The target, a phosphatidylglycerol/phosphatidylinositol transfer protein from Mycena, has the sequence: MLLRIFALLVGFLNFVHAWEYVNCGTGLIDIESIVLQPEIPIAGEQLTVTIKGRATQTIEARATADVTVKLGLVKLIQKRFDVCAEVARLPGLGISCPVEDREWHTIQQTVTLPKEIPKSKFNIQVRGSTAKNEPMLCLDLKLDFMSSAGSIFRAPF

The starting design, a 67-residue minibinder, has the sequence: SNSSSSSSSFQALIQMIFFKAIMEVMIAFLRLNGGGDDKKADKLIEKFMKEMEKEAEKFFKQMAKQQ

Folding the sequences together gives this model.
Amino acid sequence: MLLRIFALLVGFLNFVHAWEYVNCGTGLIDIESIVLQPEIPIAGEQLTVTIKGRATQTIEARATADVTVKLGLVKLIQKRFDVCAEVARLPGLGISCPVEDREWHTIQQTVTLPKEIPKSKFNIQVRGSTAKNEPMLCLDLKLDFMSSAGSIFRAPF
Amino acid sequence: SNSSSSSSSFQALIQMIFFKAIMEVMIAFLRLNGGGDDKKADKLIEKFMKEMEKEAEKFFKQMAKQQ
């Protein structure tokens, strides 16, 4: 009886969390955690993403990242970029590859979500590669908006 | 050598990757919300891009101060 109640509670908790991620990487960029605040994203409001990670090896120039956004199995967007070149373009920072730092860092970003978010499951694939095309970063994120709390019921015609 | 400069390099790299990822997700949302009206979607995307650039500048400016 208690075990079956626990299984139902675990299932319920999964629905309370509108997102999850899988670290499929080899640890070249070691991602310890990704946290969303609020844990259930609200349409039209701010969402803060907190990432804790480190490099376990030197990250050389011309490392690339590939971001793919899917709705179910349908690829909506796929973009590849030279990460080190993008960072080097930032004026006044003087930051470039190679990245030799091996310490843990916590990174935060805030974004304002659109007023309407489609009721769908979104898969986001982030793939980082070294200059030699070795896997550097591998993340699969799932955002579940099938039952989003902030959805607005559309009026008839 | 100055480890503060190296620390900023990793933060900037990871921040850029996740900034780009978040940006592409938001663009996908805005395209779907445009309801097939490409010009409406493009206008919403342009406004979003300007807001994200402003937020990115604030973040990287703060990161430079922490060096």

The site is a largely hydrophobic surface of target strands, including Ile51, Val67, Ile107 and Ile124, bordered by loops and a short helix. The binder's first helix lies along it, while the second touches its edge. All structures and binding changes described here are computed predictions rather than measurements. Each mutant is made from, and compared with, the current lead, initially the starting design. Mutated residues belong to the binder, and the partners they touch to the target.

The first mutant combines A21E and E55Q. Ala21 rests on target Val67, and Glu55 grazes Thr110. With both in place, predicted binding falls. Glu21 meets Val67, Ile124 and Val126, while Gln55 hydrogen-bonds to the Thr112 backbone. Burying a carboxylate among hydrocarbons probably costs more than that bond returns.

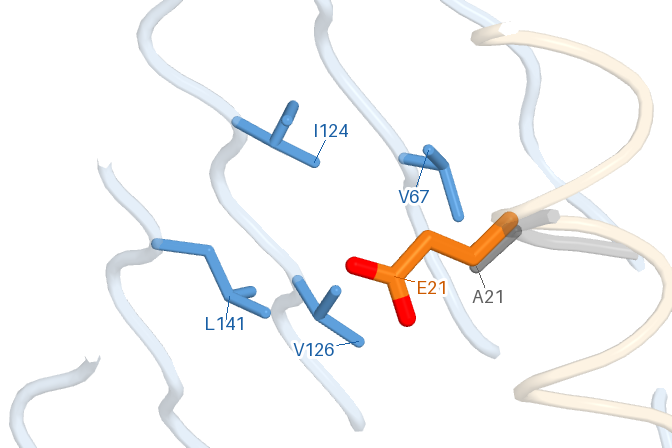
A21E beside target Val67, Ile124 and Val126, with the old side chain gray, the new one orange and target residues blue. The close-ups each come from a single predicted structure, whose polar contacts are dashed; some don't hold up in repeat predictions, and the text doesn't count them.

S9L and N33K alter Ser9, which touches target Val99, and Asn33, which hydrogen-bonds to the Glu116 backbone. Swapping them in leaves a weaker predicted binder. Leu9 adds Ile95 and Ser96, and Lys33 forms a salt bridge with Glu116. That ion pair may poorly replace the backbone bond, though either mutation could be responsible.

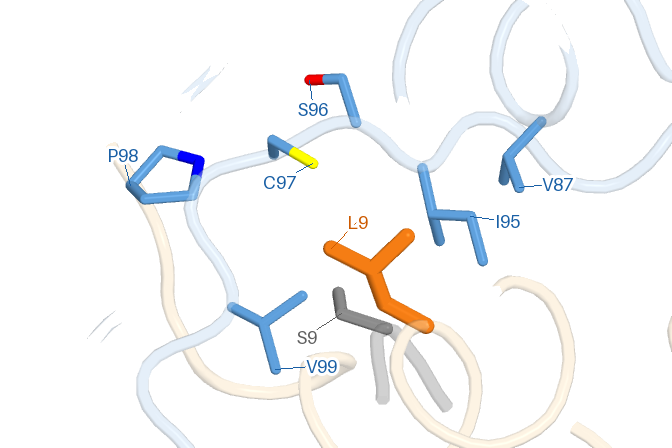
S9L beside target Ile95, Ser96 and Val99.

L13I and A21R change Leu13, lying against target Ile59 and Val83, and Ala21, against Val67. By the model's reckoning, this mutant binds far more weakly than the current lead. It cannot be placed reliably, so its contacts are unknown. Arginine, like glutamate, plausibly brings too much bulk and charge to position 21.

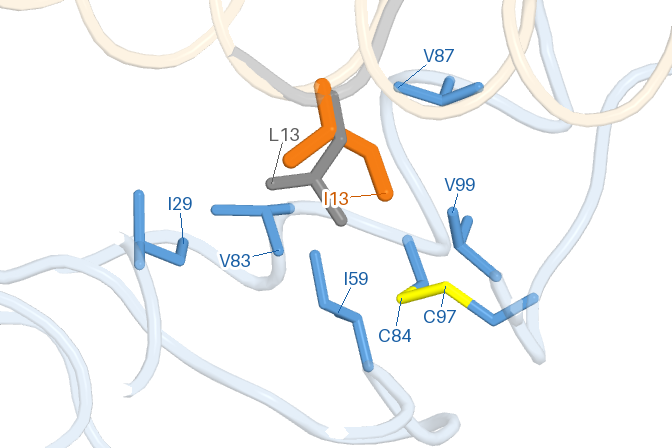
L13I beside target Ile59, Val83 and Val99.

L32H replaces a leucine nestled among target Leu76, Pro118 and Phe122. With histidine in place, computed binding drops. His32 keeps Pro118 and reaches Leu71 but loses the other two, suggesting that this nonpolar patch prefers an aliphatic side chain to a polar ring.

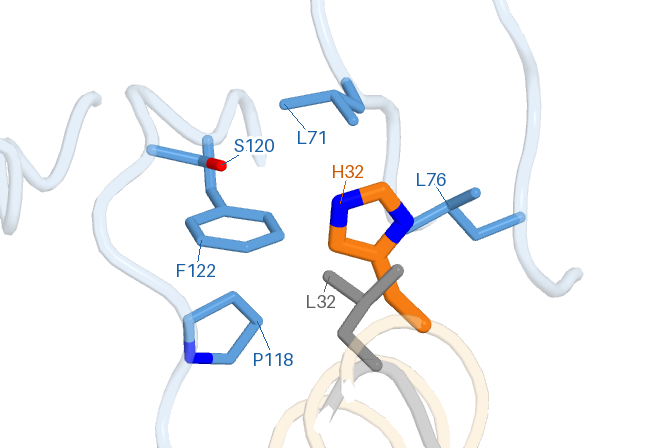
L32H beside target Leu71, Leu76, Pro118 and Phe122.

M16I and F19K affect Met16, which contacts target Glu86, Val87 and Leu90, and Phe19, which leans on Gln109 and bonds to it through its backbone. After the swap, the design is predicted to bind much like the current lead, which is retained. Ile16 keeps the same partners, while Lys19 only brushes Gln109, so the aromatic ring appears dispensable.

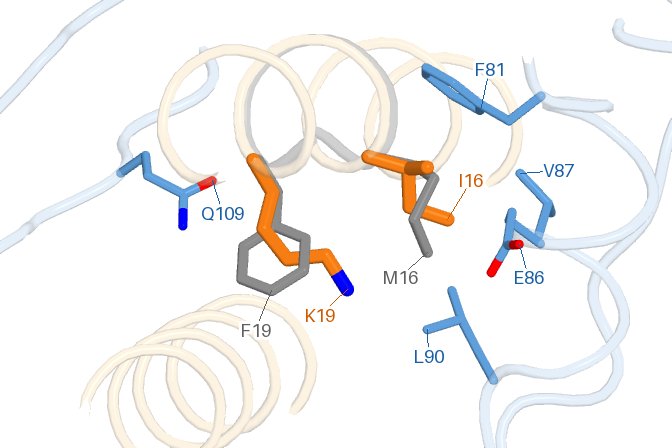
M16I and F19K beside target Glu86, Val87, Leu90 and Gln109.

M52Y changes a second-helix methionine resting on target Val111. The model rates this mutant the stronger binder, and it becomes the current lead. Tyr52 keeps Val111 and hydrogen-bonds to Gln109. A ring tipped with a hydroxyl probably suits this boundary between nonpolar and polar surface.

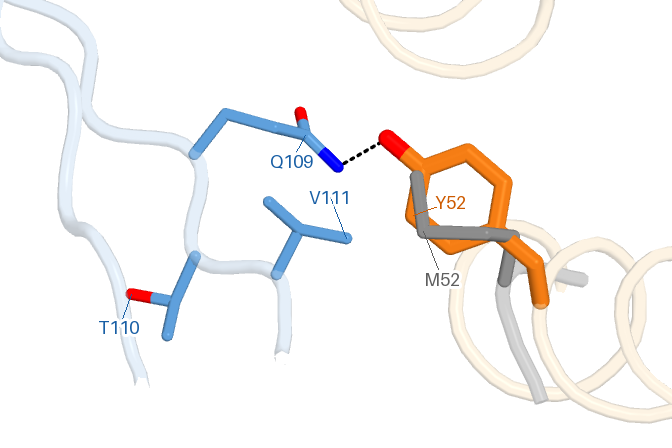
M52Y beside target Gln109, Thr110 and Val111.

A12E and F19L replace Ala12, against target Ile95, and Phe19, now only skimming Gln109. With these in place, predicted binding falls sharply. Glu12 contacts Val87 instead, and Leu19 settles against Gln109. Since position 19 accepted lysine, the likelier cause is the charge pressed against hydrophobic surface at position 12.

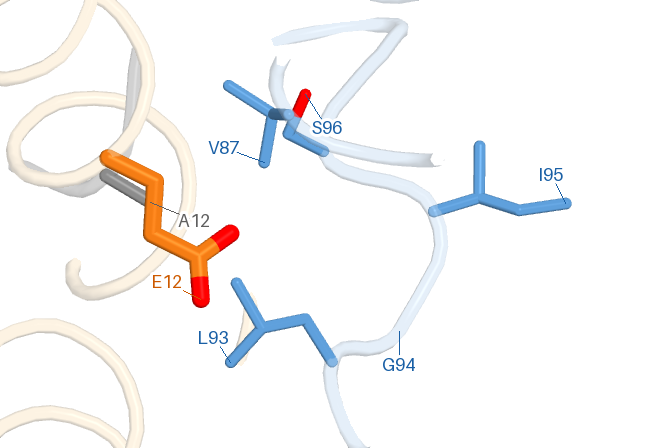
A12E beside target Val87, Leu93 and Ile95.

F29A and N33A shorten Phe29, which touches target Pro114, Ile117 and Phe122, and Asn33, bonded to the Glu116 backbone. Swapping in both alanines yields a stronger predicted binder, which is carried forward. Ala29 still reaches Ile117 and Phe122, and Ala33 touches Glu116 without the bond, which is evidently not essential. Less bulk may let the helix seat better, but the two contributions cannot be separated.

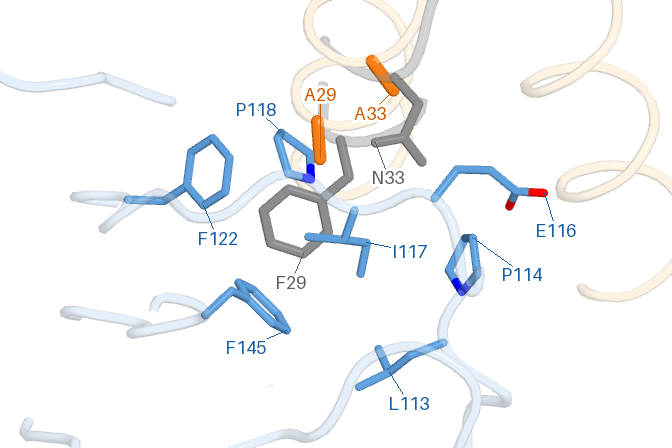
F29A and N33A beside target Pro114, Glu116, Ile117 and Phe122.

S9A removes the hydroxyl from a serine next to target Val99. In the model's estimate, this mutant binds about as well as the current lead, and it is not adopted. Ala9 keeps the contact, implying that the hydroxyl contributes little.

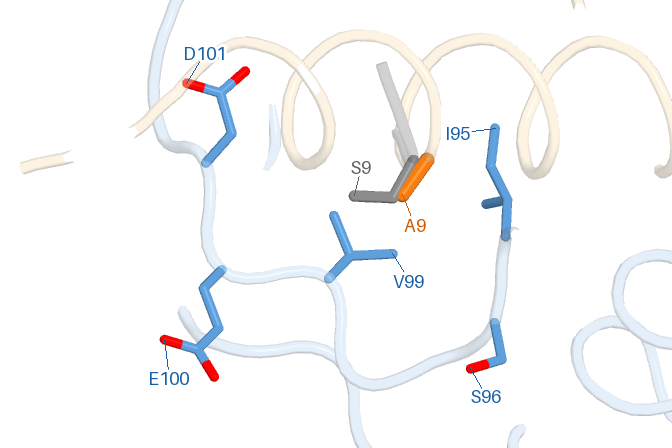
S9A beside target Ser96, Val99 and Asp101.

S8A and M26F alter Ser8, loosely near target Ile95 and Asp101, and Met26, against Leu113, Pro114 and Ile117. With both in place, predicted binding stays level, and neither is kept. Ala8 engages Ile95 and Phe26 adds Phe145, but losses elsewhere, including binder Ala29's contact with Ile117, may offset these gains.

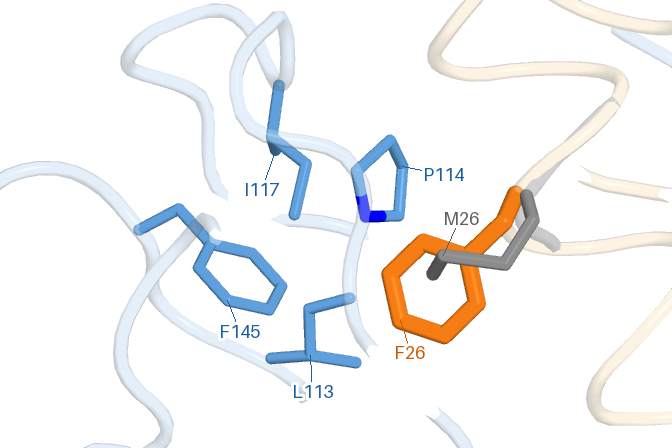
M26F beside target Leu113, Pro114, Ile117 and Phe145.

I27G and F48L change Ile27, which covers target Ile77, and Phe48, which spans Val111 and Pro114. Swapping them in produces a far weaker predicted binder. Gly27 has no lasting contact, and Leu48 scarcely reaches Pro114. Both helices thus lose hydrophobic packing, a likely cause, and glycine may also destabilize the first.

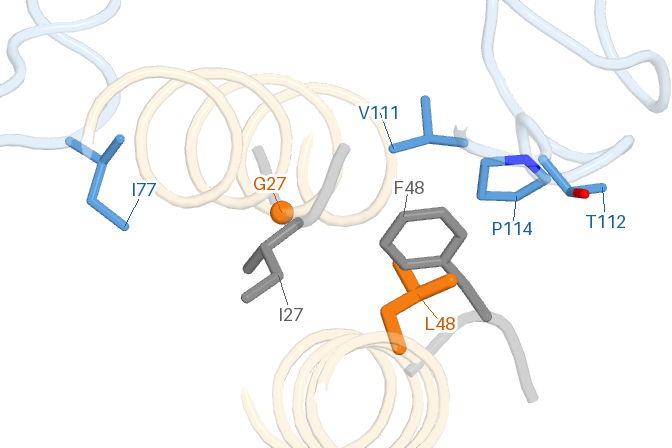
F48L and I27G beside target Ile77, Val111 and Pro114.

Y52Q and M63V replace Tyr52, which engages target Gln109 and Val111, and Met63, which touches Leu93. By the model's reckoning, this mutant is a weaker binder than the current lead. Gln52 merely grazes Val111 and Thr112, and Val63 makes no consistent contact. Lost packing at either position could account for the decline.

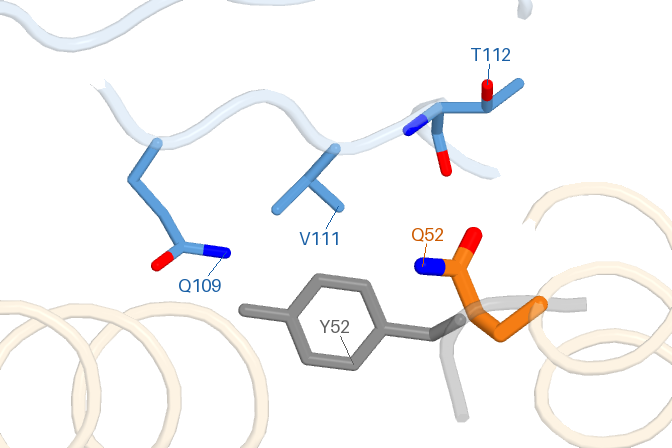
Y52Q beside target Gln109, Val111 and Thr112.

E24T and M63L change Glu24, lying across target Val67, Ile77 and Lys79, and Met63, on Leu93. With the pair in place, predicted binding rises, and this mutant becomes the current lead. Thr24 keeps Val67 and Ile77, while Leu63 only brushes Leu93 and Ile95. Removing a charge from beside two hydrophobic residues is a plausible explanation, although neither mutation is tested alone. Binder Tyr52 loses its bond to Gln109, hinting that its ring matters more than its hydroxyl.

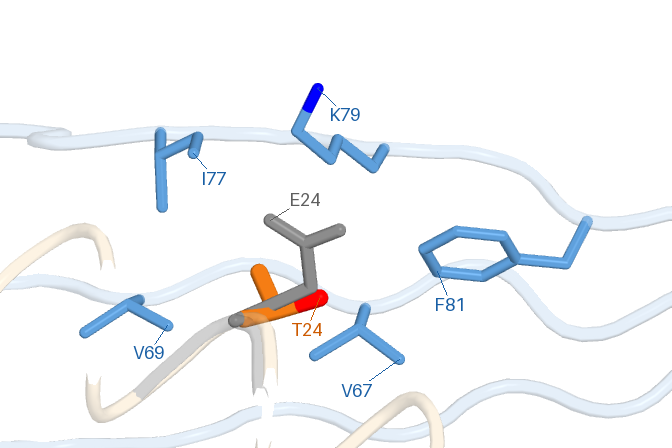
E24T beside target Val67, Ile77 and Lys79.

F18L and V25L alter Phe18, against target Ile34 and Ile51, and Val25, against Val69 and Ile124. Swapping in the leucines leaves expected binding about the same, and the current lead stands. Leu18 touches Val49, Ile51 and Gln109, and Leu25 adds Phe122. This region seems to tolerate some redistribution of hydrophobic bulk.

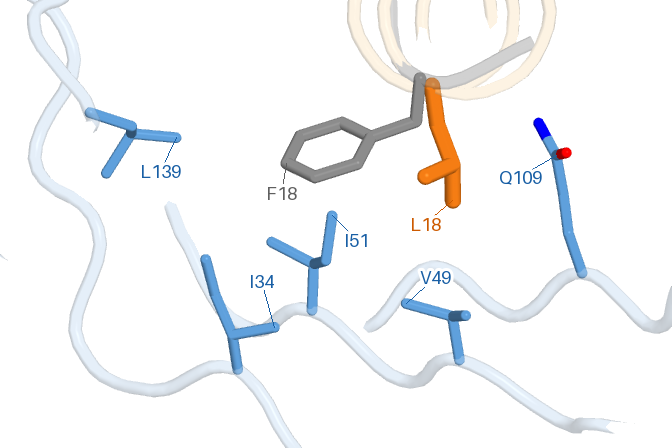
F18L beside target Ile34, Val49, Ile51 and Gln109.

F48Y and Y52E change the two rings on target Val111, of which Phe48 also touches Pro114. The model judges this mutant a weaker binder than the current lead. Tyr48 leaves Val111 and hydrogen-bonds to Glu116, while Glu52 stays on Val111 and bonds to the Thr112 backbone. These bonds apparently fail to compensate for the lost aromatic cover, and binder Gln15 also gives up bonds to Gln108 and Gln109.

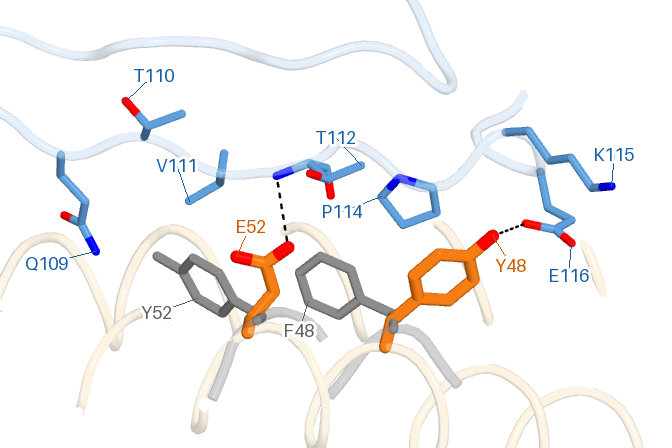
F48Y and Y52E beside target Val111, Thr112, Pro114 and Glu116.

K20R replaces a lysine that lies on target Phe81 and forms a salt bridge with Glu86. With arginine in place, computed binding holds steady, and lysine is retained. Arg20 preserves both interactions, so either long cationic side chain appears to serve.

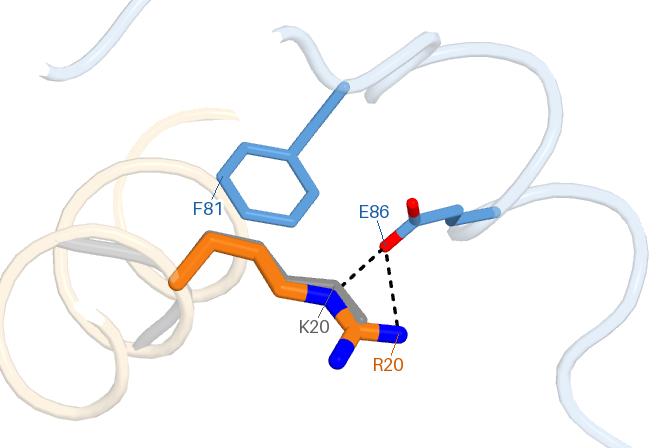
K20R beside target Phe81 and Glu86.

The best design carries E24T, F29A, N33A, M52Y and M63L, and is predicted to bind far better than the starting design, through a confidently modelled interface. Its sequence is: SNSSSSSSSFQALIQMIFFKAIMTVMIAALRLAGGGDDKKADKLIEKFMKEYEKEAEKFFKQLAKQQ

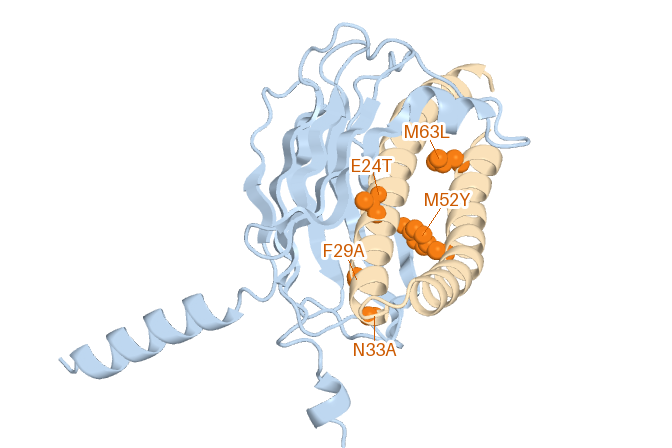
The final complex, with the target pale blue, the binder pale orange and side chains that differ from the start as orange spheres.

The predictions favor a long, mostly hydrophobic helical face against this target. Binder Phe10, Leu13, Ile14, Ile17, Ile27 and Leu32 supply nonpolar packing, as do positions 16, 18, 25 and 26, which accept the other hydrophobic residues tried. Polar contacts come from binder Gln11 and Gln15, bonding to target His105 and Gln109, and from a cation at position 20 facing Glu86. Small, uncharged side chains are preferred at binder positions 12, 21 and 24, along with the alanine pair at 29 and 33, while aromatic rings at 48 and 52 cover target Val111. Although much of the evidence comes from paired mutations, the predictions argue against charge at 12 or 21, histidine at 32, stripping packing from 27 and 48, and trading aromatic contact for hydrogen bonds at the edge of the site.